# Designing a minibinder against a SUKH-4 immunity protein

The target is a SUKH-4 immunity protein from Actinomycetes: MNDEQIARDLADRAEIPYPGEWQRPPFRELRLGDRVFALVASDPGLSDIGVDRADGGVWLLPAEGESAQLNTSAAAFTACSKMYAAAAAEAERLAAADVGDDEDEDRGDAFTEYVLERLAAVDPVAVEDENGLWSVAAEELGYSLPL

The starting design is a 72-residue helical minibinder: SEEKERLVEEYLEELAEIKKEFAEGAPQEEIMKKPFDLFDKYAYLIKDANIILAIKRMAFKALKEIKREKKQ

Predicted starting complex, target first:
């Protein structure tokens, strides 16, 4: 995938809980074994987000430790970001309404599972790792609800 | 590594102690800051993005547990 296609697929992304700064073309590259990544976001000293130029997969690329796939494609990443933003807006509405009646045993965990299911419907890869970026983002939204 | 594993174990032990302090009657406003402060300390020491995500998740789970117990 070239920089123009990558930038197009990421153009409509919503904000996500990644602390790094998003990059503009031309993207820097990182080679890891047989994979070549276009670096689309960077948290200096900690990690980058890269798009694999061969298959379009989106990866978290830590300075230390193993790479972890976030999404099957840049388009799937953008779709997941929009799903996250919609879920975050819903969490804010629920918090403002202060609806505590008829709650499950754990409303926060139920909301986390709801977000995980919606992310998985877009891209199952996003939530395969319970400690991955998307899964932790869903956990954060569950925390944000009133008890 | 064994050093990172030890740091994660220490983090979990301190996180469990925070939950215990709340169960023993510590004011929620004071206790709710502690998991975030603990996370920041260990994220700085560990500097491994995947492990930082894992311990962040553990902090959110602990905070949800504390908030759930308040509802009673």
């Amino acid at each position: 995938m070239n920089d123009e296609q990558i930038a197009r697929d990421l153009a409509d992304r919503a904000e996500i809980p990644y602390p790094g700064e998003w990059q503009r073309p031309p993207f820097r590259e990182l080679r890891l074994g047989d994979r070549v990544f276009a670096l689309v976001a960077s948290d200096p000293g900690l990690s980058d987000i890269g798009v694999d130029r061969a298959d379009g997969g989106v990866w978290l690329l830590p300075a230390e430790g193993e790479s972890a796939q976030l999404n099957t494609s840049a388009a799937a990443f953008t779709a997941c970001s929009k799903m996250y933003a919609a879920a975050a807006a819903e969490a804010e509405r629920l918090a403002a309404a202060d609806v505590g009646d008829d709650e499950d045993e754990d409303r926060g965990d139920a909301f986390t599972e709801y977000v995980l299911e919606r992310l998985a419907a877009v891209d199952p890869v996003a939530v395969e790792d319970e400690n991955g970026l998307w899964s932790v983002a869903a956990e954060e939204l569950g925390y944000s609800l009133p008890l | 590594s064994e050093e990172k594993e030890r740091l994660v174990e220490e983090y979990l032990e301190e996180l469990a102690e925070i939950k215990k302090e709340f169960a023993e009657g510590a004011p929620q406003e004071e206790i709710m800051k502690k998991p975030f402060d603990l996370f920041d300390k260990y994220a700085y020491l560990i500097k491994d993005a995947n492990i930082i995500l894992a311990i962040k998740r553990m902090a959110f789970k602990a905070l949800k547990e504390i908030k759930r117990e308040k509802k009673q």

The binder's third helix lies along target V136, E139, E140 and Y143. Its beginning sits near target L60, P62 and E64, and its end near the acidic E105 and D109. All structures and binding effects here are computed, not measured.

## Mutant 1: F60H/L63Y

Binder F60 rests on target V136, E139, E140 and Y143, and binder L63 also touches Y143. With F60H/L63Y in place, predicted binding is much weaker than for the starting design. Histidine loses V136, while tyrosine keeps Y143. The more polar ring at 60 may fit poorly, but either substitution could be responsible.

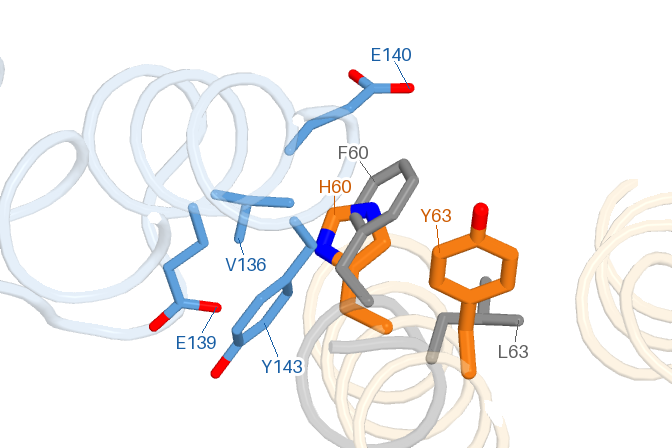
F60H/L63Y beside target V136, E139, E140 and Y143, with old side chains gray, new ones orange and target residues blue. These views use one predicted model apiece and draw its polar contacts as dashes; the discussion ignores those that don't recur across predictions.

## Mutant 2: K33E/L53F

Binder K33 has no lasting target contact, while L53 sits against target L133 and V136. The predicted effect of K33E/L53F on binding is negative. Phenylalanine keeps both partners and adds target L60, but binder F60 loses target E139. Extra bulk, or extra negative charge near an acidic target, may be the cause.

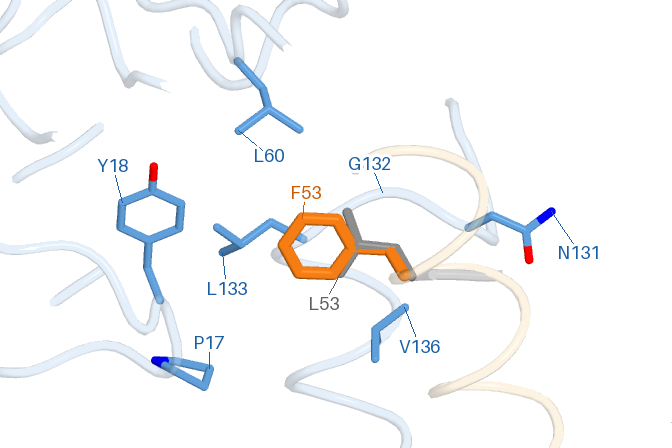
L53F with target L60, L133 and V136.

## Mutant 3: F60Q/K70V

F60Q replaces the ring lying across target V136 to Y143, and K70V changes a binder loop residue with no stable partner. In the model, this variant performs far worse than the starting design. Glutamine retains only target E140 and Y143, and binder K64 loses its hydrogen bond to target T112. Position 60 plausibly needs a nonpolar side chain, though K70V may contribute.

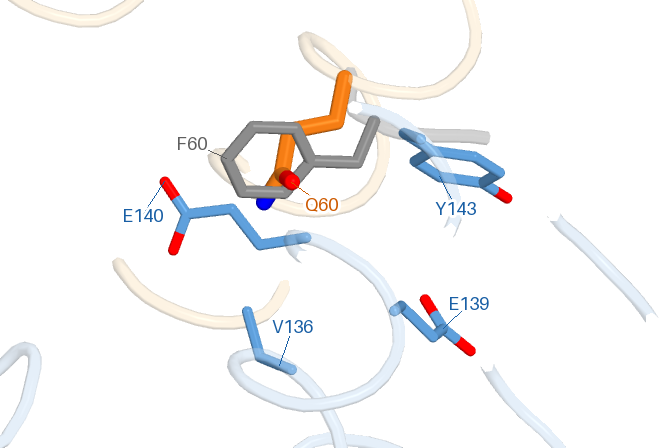
F60Q with target V136, E139, E140 and Y143.

## Mutant 4: L63S

Binder L63 touches only target Y143. With L63S in place, predicted binding is about the same. Serine still reaches the tyrosine, so leucine's bulk appears dispensable.

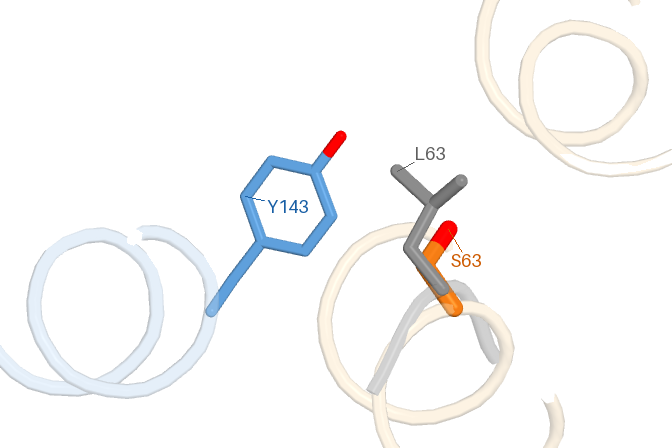
L63S beside target Y143.

## Mutant 5: K67E

Binder K67 hydrogen-bonds to the backbone of target Y143 and L145 and lies against Y143 and L147. The computed effect of K67E is negative. Glutamate only grazes Y143 and L147. Its carboxylate cannot donate hydrogen bonds to backbone carbonyls as lysine can, which likely explains the loss.

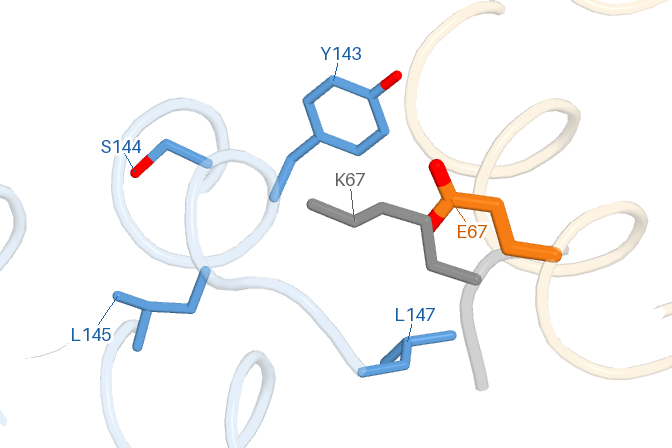
K67E with target Y143, S144, L145 and L147.

## Mutant 6: R57V/R68N

Binder R57 forms a salt bridge and a backbone hydrogen bond with target E130 and touches N131 and V136. Binder R68 pairs with target D109 and touches E105. The R57V/R68N variant is predicted to perform far worse than the starting design. Valine keeps only V136, and asparagine scarcely reaches E105. The lost salt bridges probably matter, in unknown proportions.

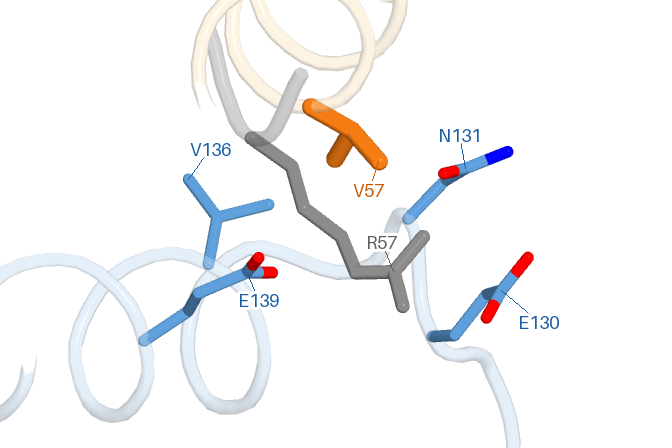
R57V with target E130, N131, V136 and E139.

## Mutant 7: D48E

Binder D48, in the loop before helix 3, brushes target E64 and G65. With D48E in place, predicted binding is stronger. The longer side chain settles against target E64, bringing like charges close. Added packing may outweigh the repulsion, but the contacts give no clear explanation. D48E is carried forward in the best design so far.

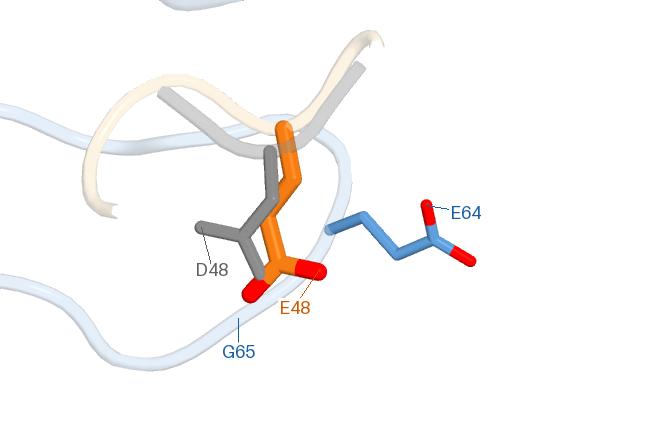
D48E with target E64 and G65.

## Mutant 8: K56R/K64R

Binder K56 leans on target V136. Binder K64 forms salt bridges with target D109 and E139, hydrogen-bonds to T112, and touches G108, G142 and Y143. The modelled effect of K56R/K64R is negative. R56 gains a salt bridge to target E140. R64 keeps D109 and bonds to the G142 backbone, but loses E139 and T112. Lysine's compact tip may suit this spot better, although the substitutions are not separated.

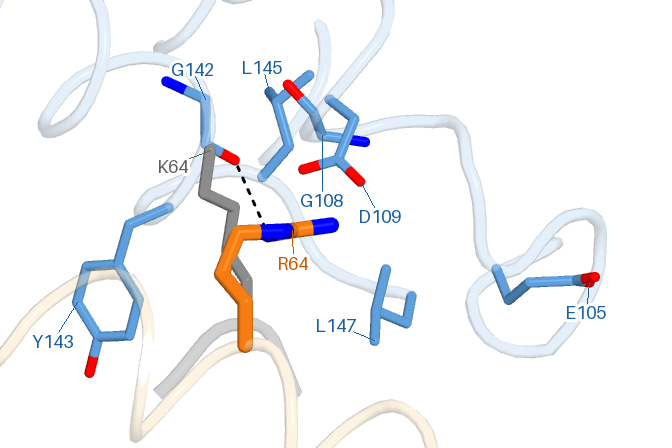
K64R with target G108, D109, G142 and Y143.

## Mutant 9: A49I

Binder A49, at the start of helix 3, makes only glancing contact with target L46, S47 and P62. The A49I variant is predicted to perform worse than the best design so far. Isoleucine packs against target S47, L60 and P62, while binder F60 loses target V136. Filling this space may shift the helix.

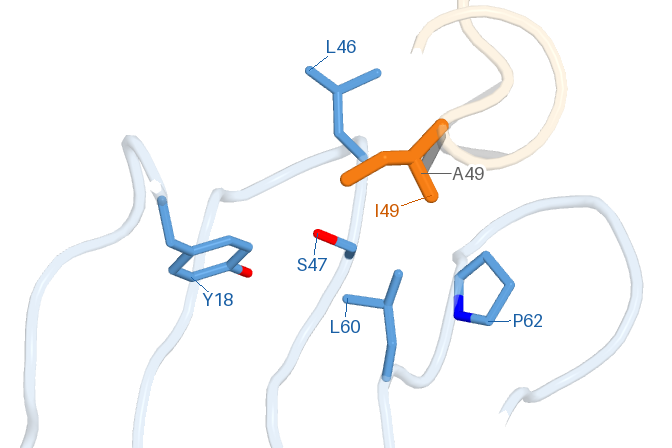
A49I with target L46, S47, L60 and P62.

## Mutant 10: K47A

Binder loop residue K47 grazes target L46 and E64. With K47A in place, predicted binding is essentially unchanged. Alanine keeps these faint contacts, and binder I52 now meets target L46. The lysine's charge seems to contribute little.

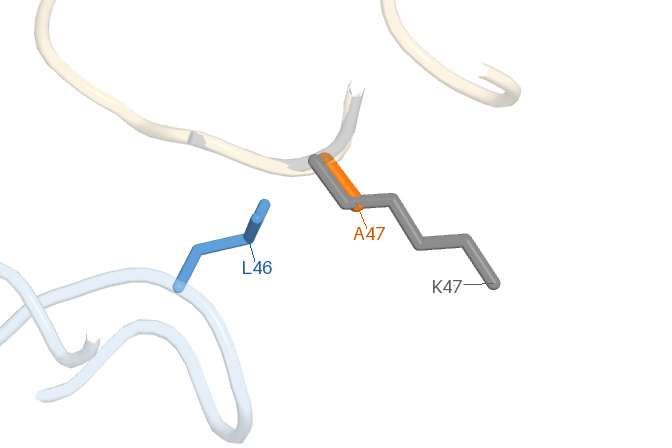
K47A beside target L46.

## Mutant 11: N50I/K64M

Binder N50 hydrogen-bonds to the backbone of target E66, and binder K64 bridges target D109 and E139. The predicted effect of N50I/K64M is strongly negative. I50 touches target L60 and P62, and M64 keeps G108 and Y143, but the hydrogen bonds and salt bridges at both positions vanish. Nonpolar packing apparently cannot replace them all.

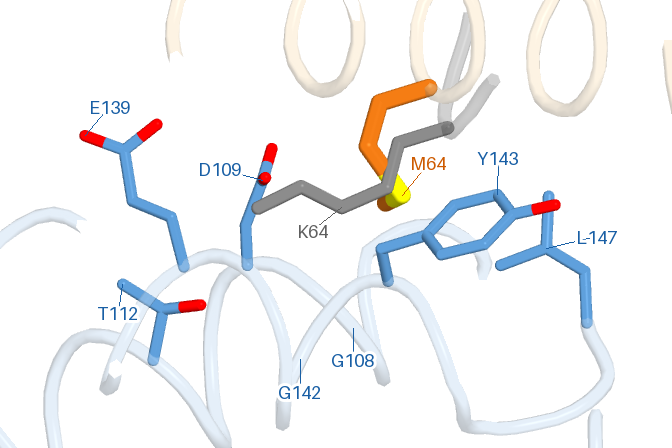
K64M with target G108, D109, T112, E139 and Y143.

## Mutant 12: K4Q/K71I

Binder K4 forms a salt bridge with target E64, and binder K71 now skims target D102, E103 and E105. In the model, K4Q/K71I performs far worse than the best design so far. Neither new residue holds a target contact. Removing positive charge beside these acidic patches is a likely cause, though neither substitution is tested alone.

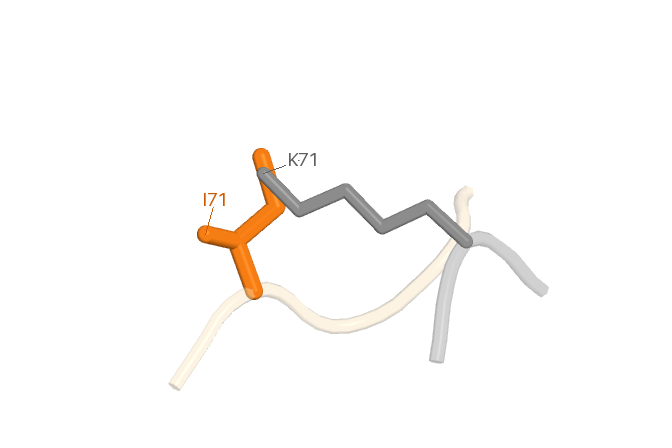
K71I, with the old binder laid onto the new pose and no target residue near enough to draw.

## Mutant 13: K47G

Binder K47 lies at the fringe of target L46 and E64. With K47G in place, predicted binding is weaker. The light contacts persist, so they do not explain the result. Since alanine is tolerated, glycine's flexibility may play a part in this version of the loop.

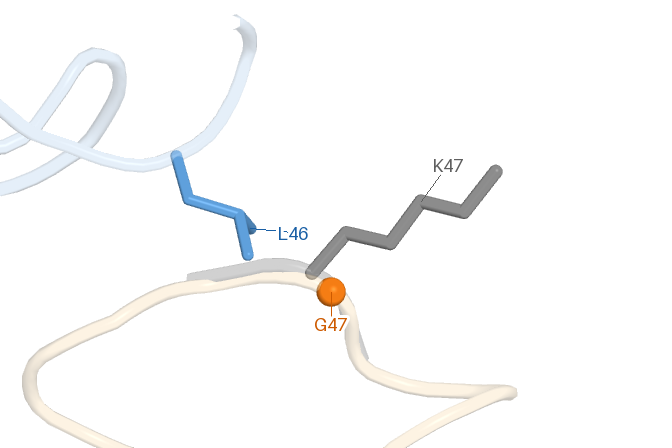
K47G beside target L46.

## Mutant 14: F60M/K64A

Binder F60 covers target V136 and Y143, while binder K64 reaches target D109, T112 and E139. The computed effect of F60M/K64A is strongly negative. Methionine loses V136, alanine keeps only Y143, and binder F36 parts from target Y143. Losing lysine's polar network probably hurts, but F60M may share the cost.

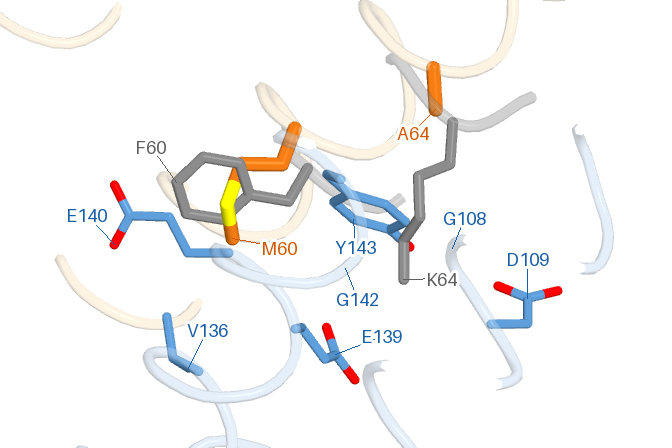
F60M/K64A with target D109, V136, E139, E140 and Y143.

## Mutant 15: P35I/A49I

Binder P35 sits in helix 2 without a steady target partner, and A49 lightly touches target L46, S47 and P62. The P35I/A49I variant is predicted to perform better than the best design so far. I49 again meets target S47, L60 and P62, binder F60 again loses target V136, and I35 makes no lasting contact.

Because A49I alone does worse, P35I makes the difference in this pairing. Removing a proline may regularize helix 2 and help the binder accommodate I49, but P35I alone is untested. Both substitutions are carried forward with D48E.

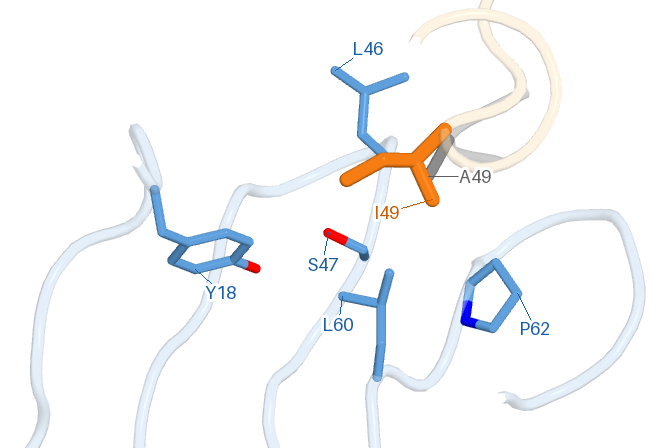
A49I with target Y18, L46, S47, L60 and P62.

## Mutant 16: F60I

Binder F60 now rests on target E139, E140 and Y143. With F60I in place, predicted binding is about the same as for the best design so far. Isoleucine loses Y143, while binder K56 gains a salt bridge to target E140, perhaps compensating. An aromatic ring seems unnecessary in this background. F60 is retained.

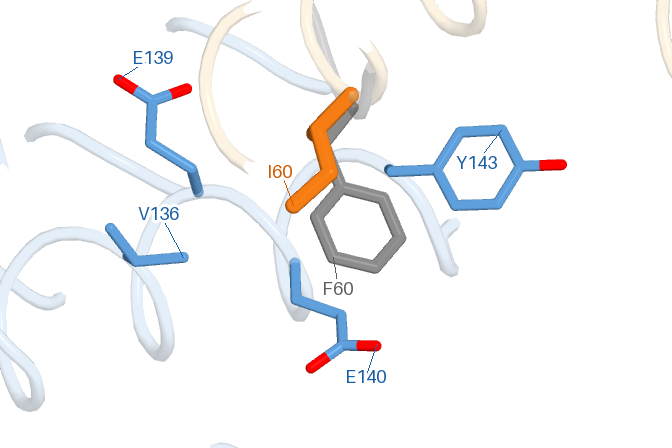
F60I with target V136, E139, E140 and Y143.

## Mutant 17: K47G

Binder K47 now brushes only target L46. The predicted effect of K47G is neutral, and it is not kept. Glycine makes the same faint contact. Its earlier cost may depend on the surrounding sequence, although the contacts do not show why.

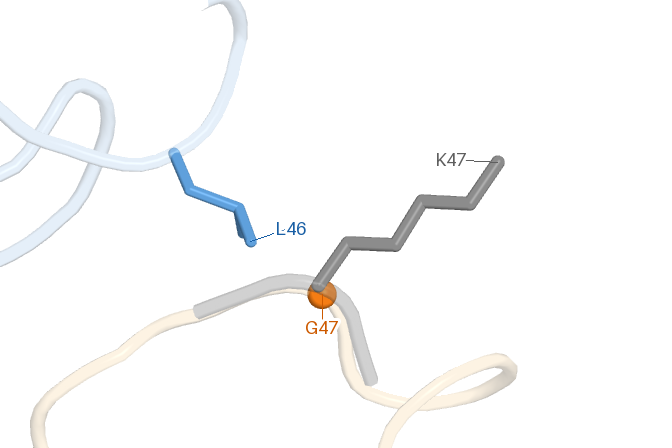
K47G near target L46.

## Mutant 18: K56R/L63D

Binder K56 contacts target V136, and binder L63 contacts target Y143. The K56R/L63D variant is predicted to perform far worse than the best design so far. The model cannot place it reliably, so its contacts are unknown. Serine is tolerated at 63, so aspartate's charge near an acidic surface is a more likely problem than its size, but K56R cannot be excluded.

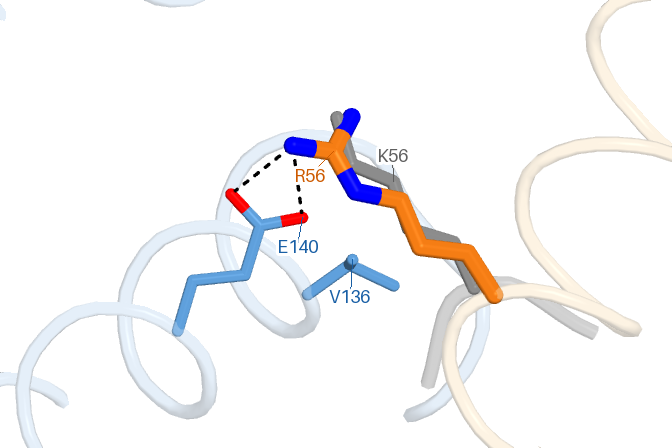
K56R with target V136 and E140.

## The best design

The best design overall carries P35I/D48E/A49I: SEEKERLVEEYLEELAEIKKEFAEGAPQEEIMKKIFDLFDKYAYLIKEINIILAIKRMAFKALKEIKREKKQ

Its predicted binding is far better than that of the starting design, and its interface is modelled with confidence.

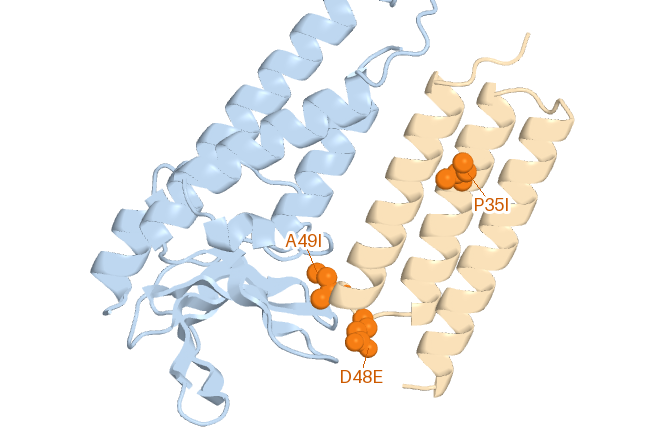
The final complex, with the target pale blue, the binder pale orange and the changed side chains as orange spheres.

## What this target wants

The predictions favor a helix that meets this acidic surface with long, positive side chains. Binder K64 pairs with target D109 and E139, R57 with E130, and R68 with D106 and D109. Binder K67 donates hydrogen bonds to the target backbone at Y143 and L145. Outside this helix, binder K4 pairs with target E64. Of these, only K67 is tested alone.

Alongside the charges, the predictions favor leucine at binder 53 against target L133 and V136, phenylalanine or isoleucine at 60, and the hydrogen-bonding N50. Glutamate is preferred to aspartate at binder 48, and isoleucine at 49 is favored only together with P35I. Binder 47 tolerates alanine, and 63 tolerates serine.

The modelled results argue against removing the interface's positive charges, placing acids at binder 63 or 67, or making 60 polar, although much of that evidence comes from paired substitutions. Added hydrophobic contact alone does not ensure better predicted binding.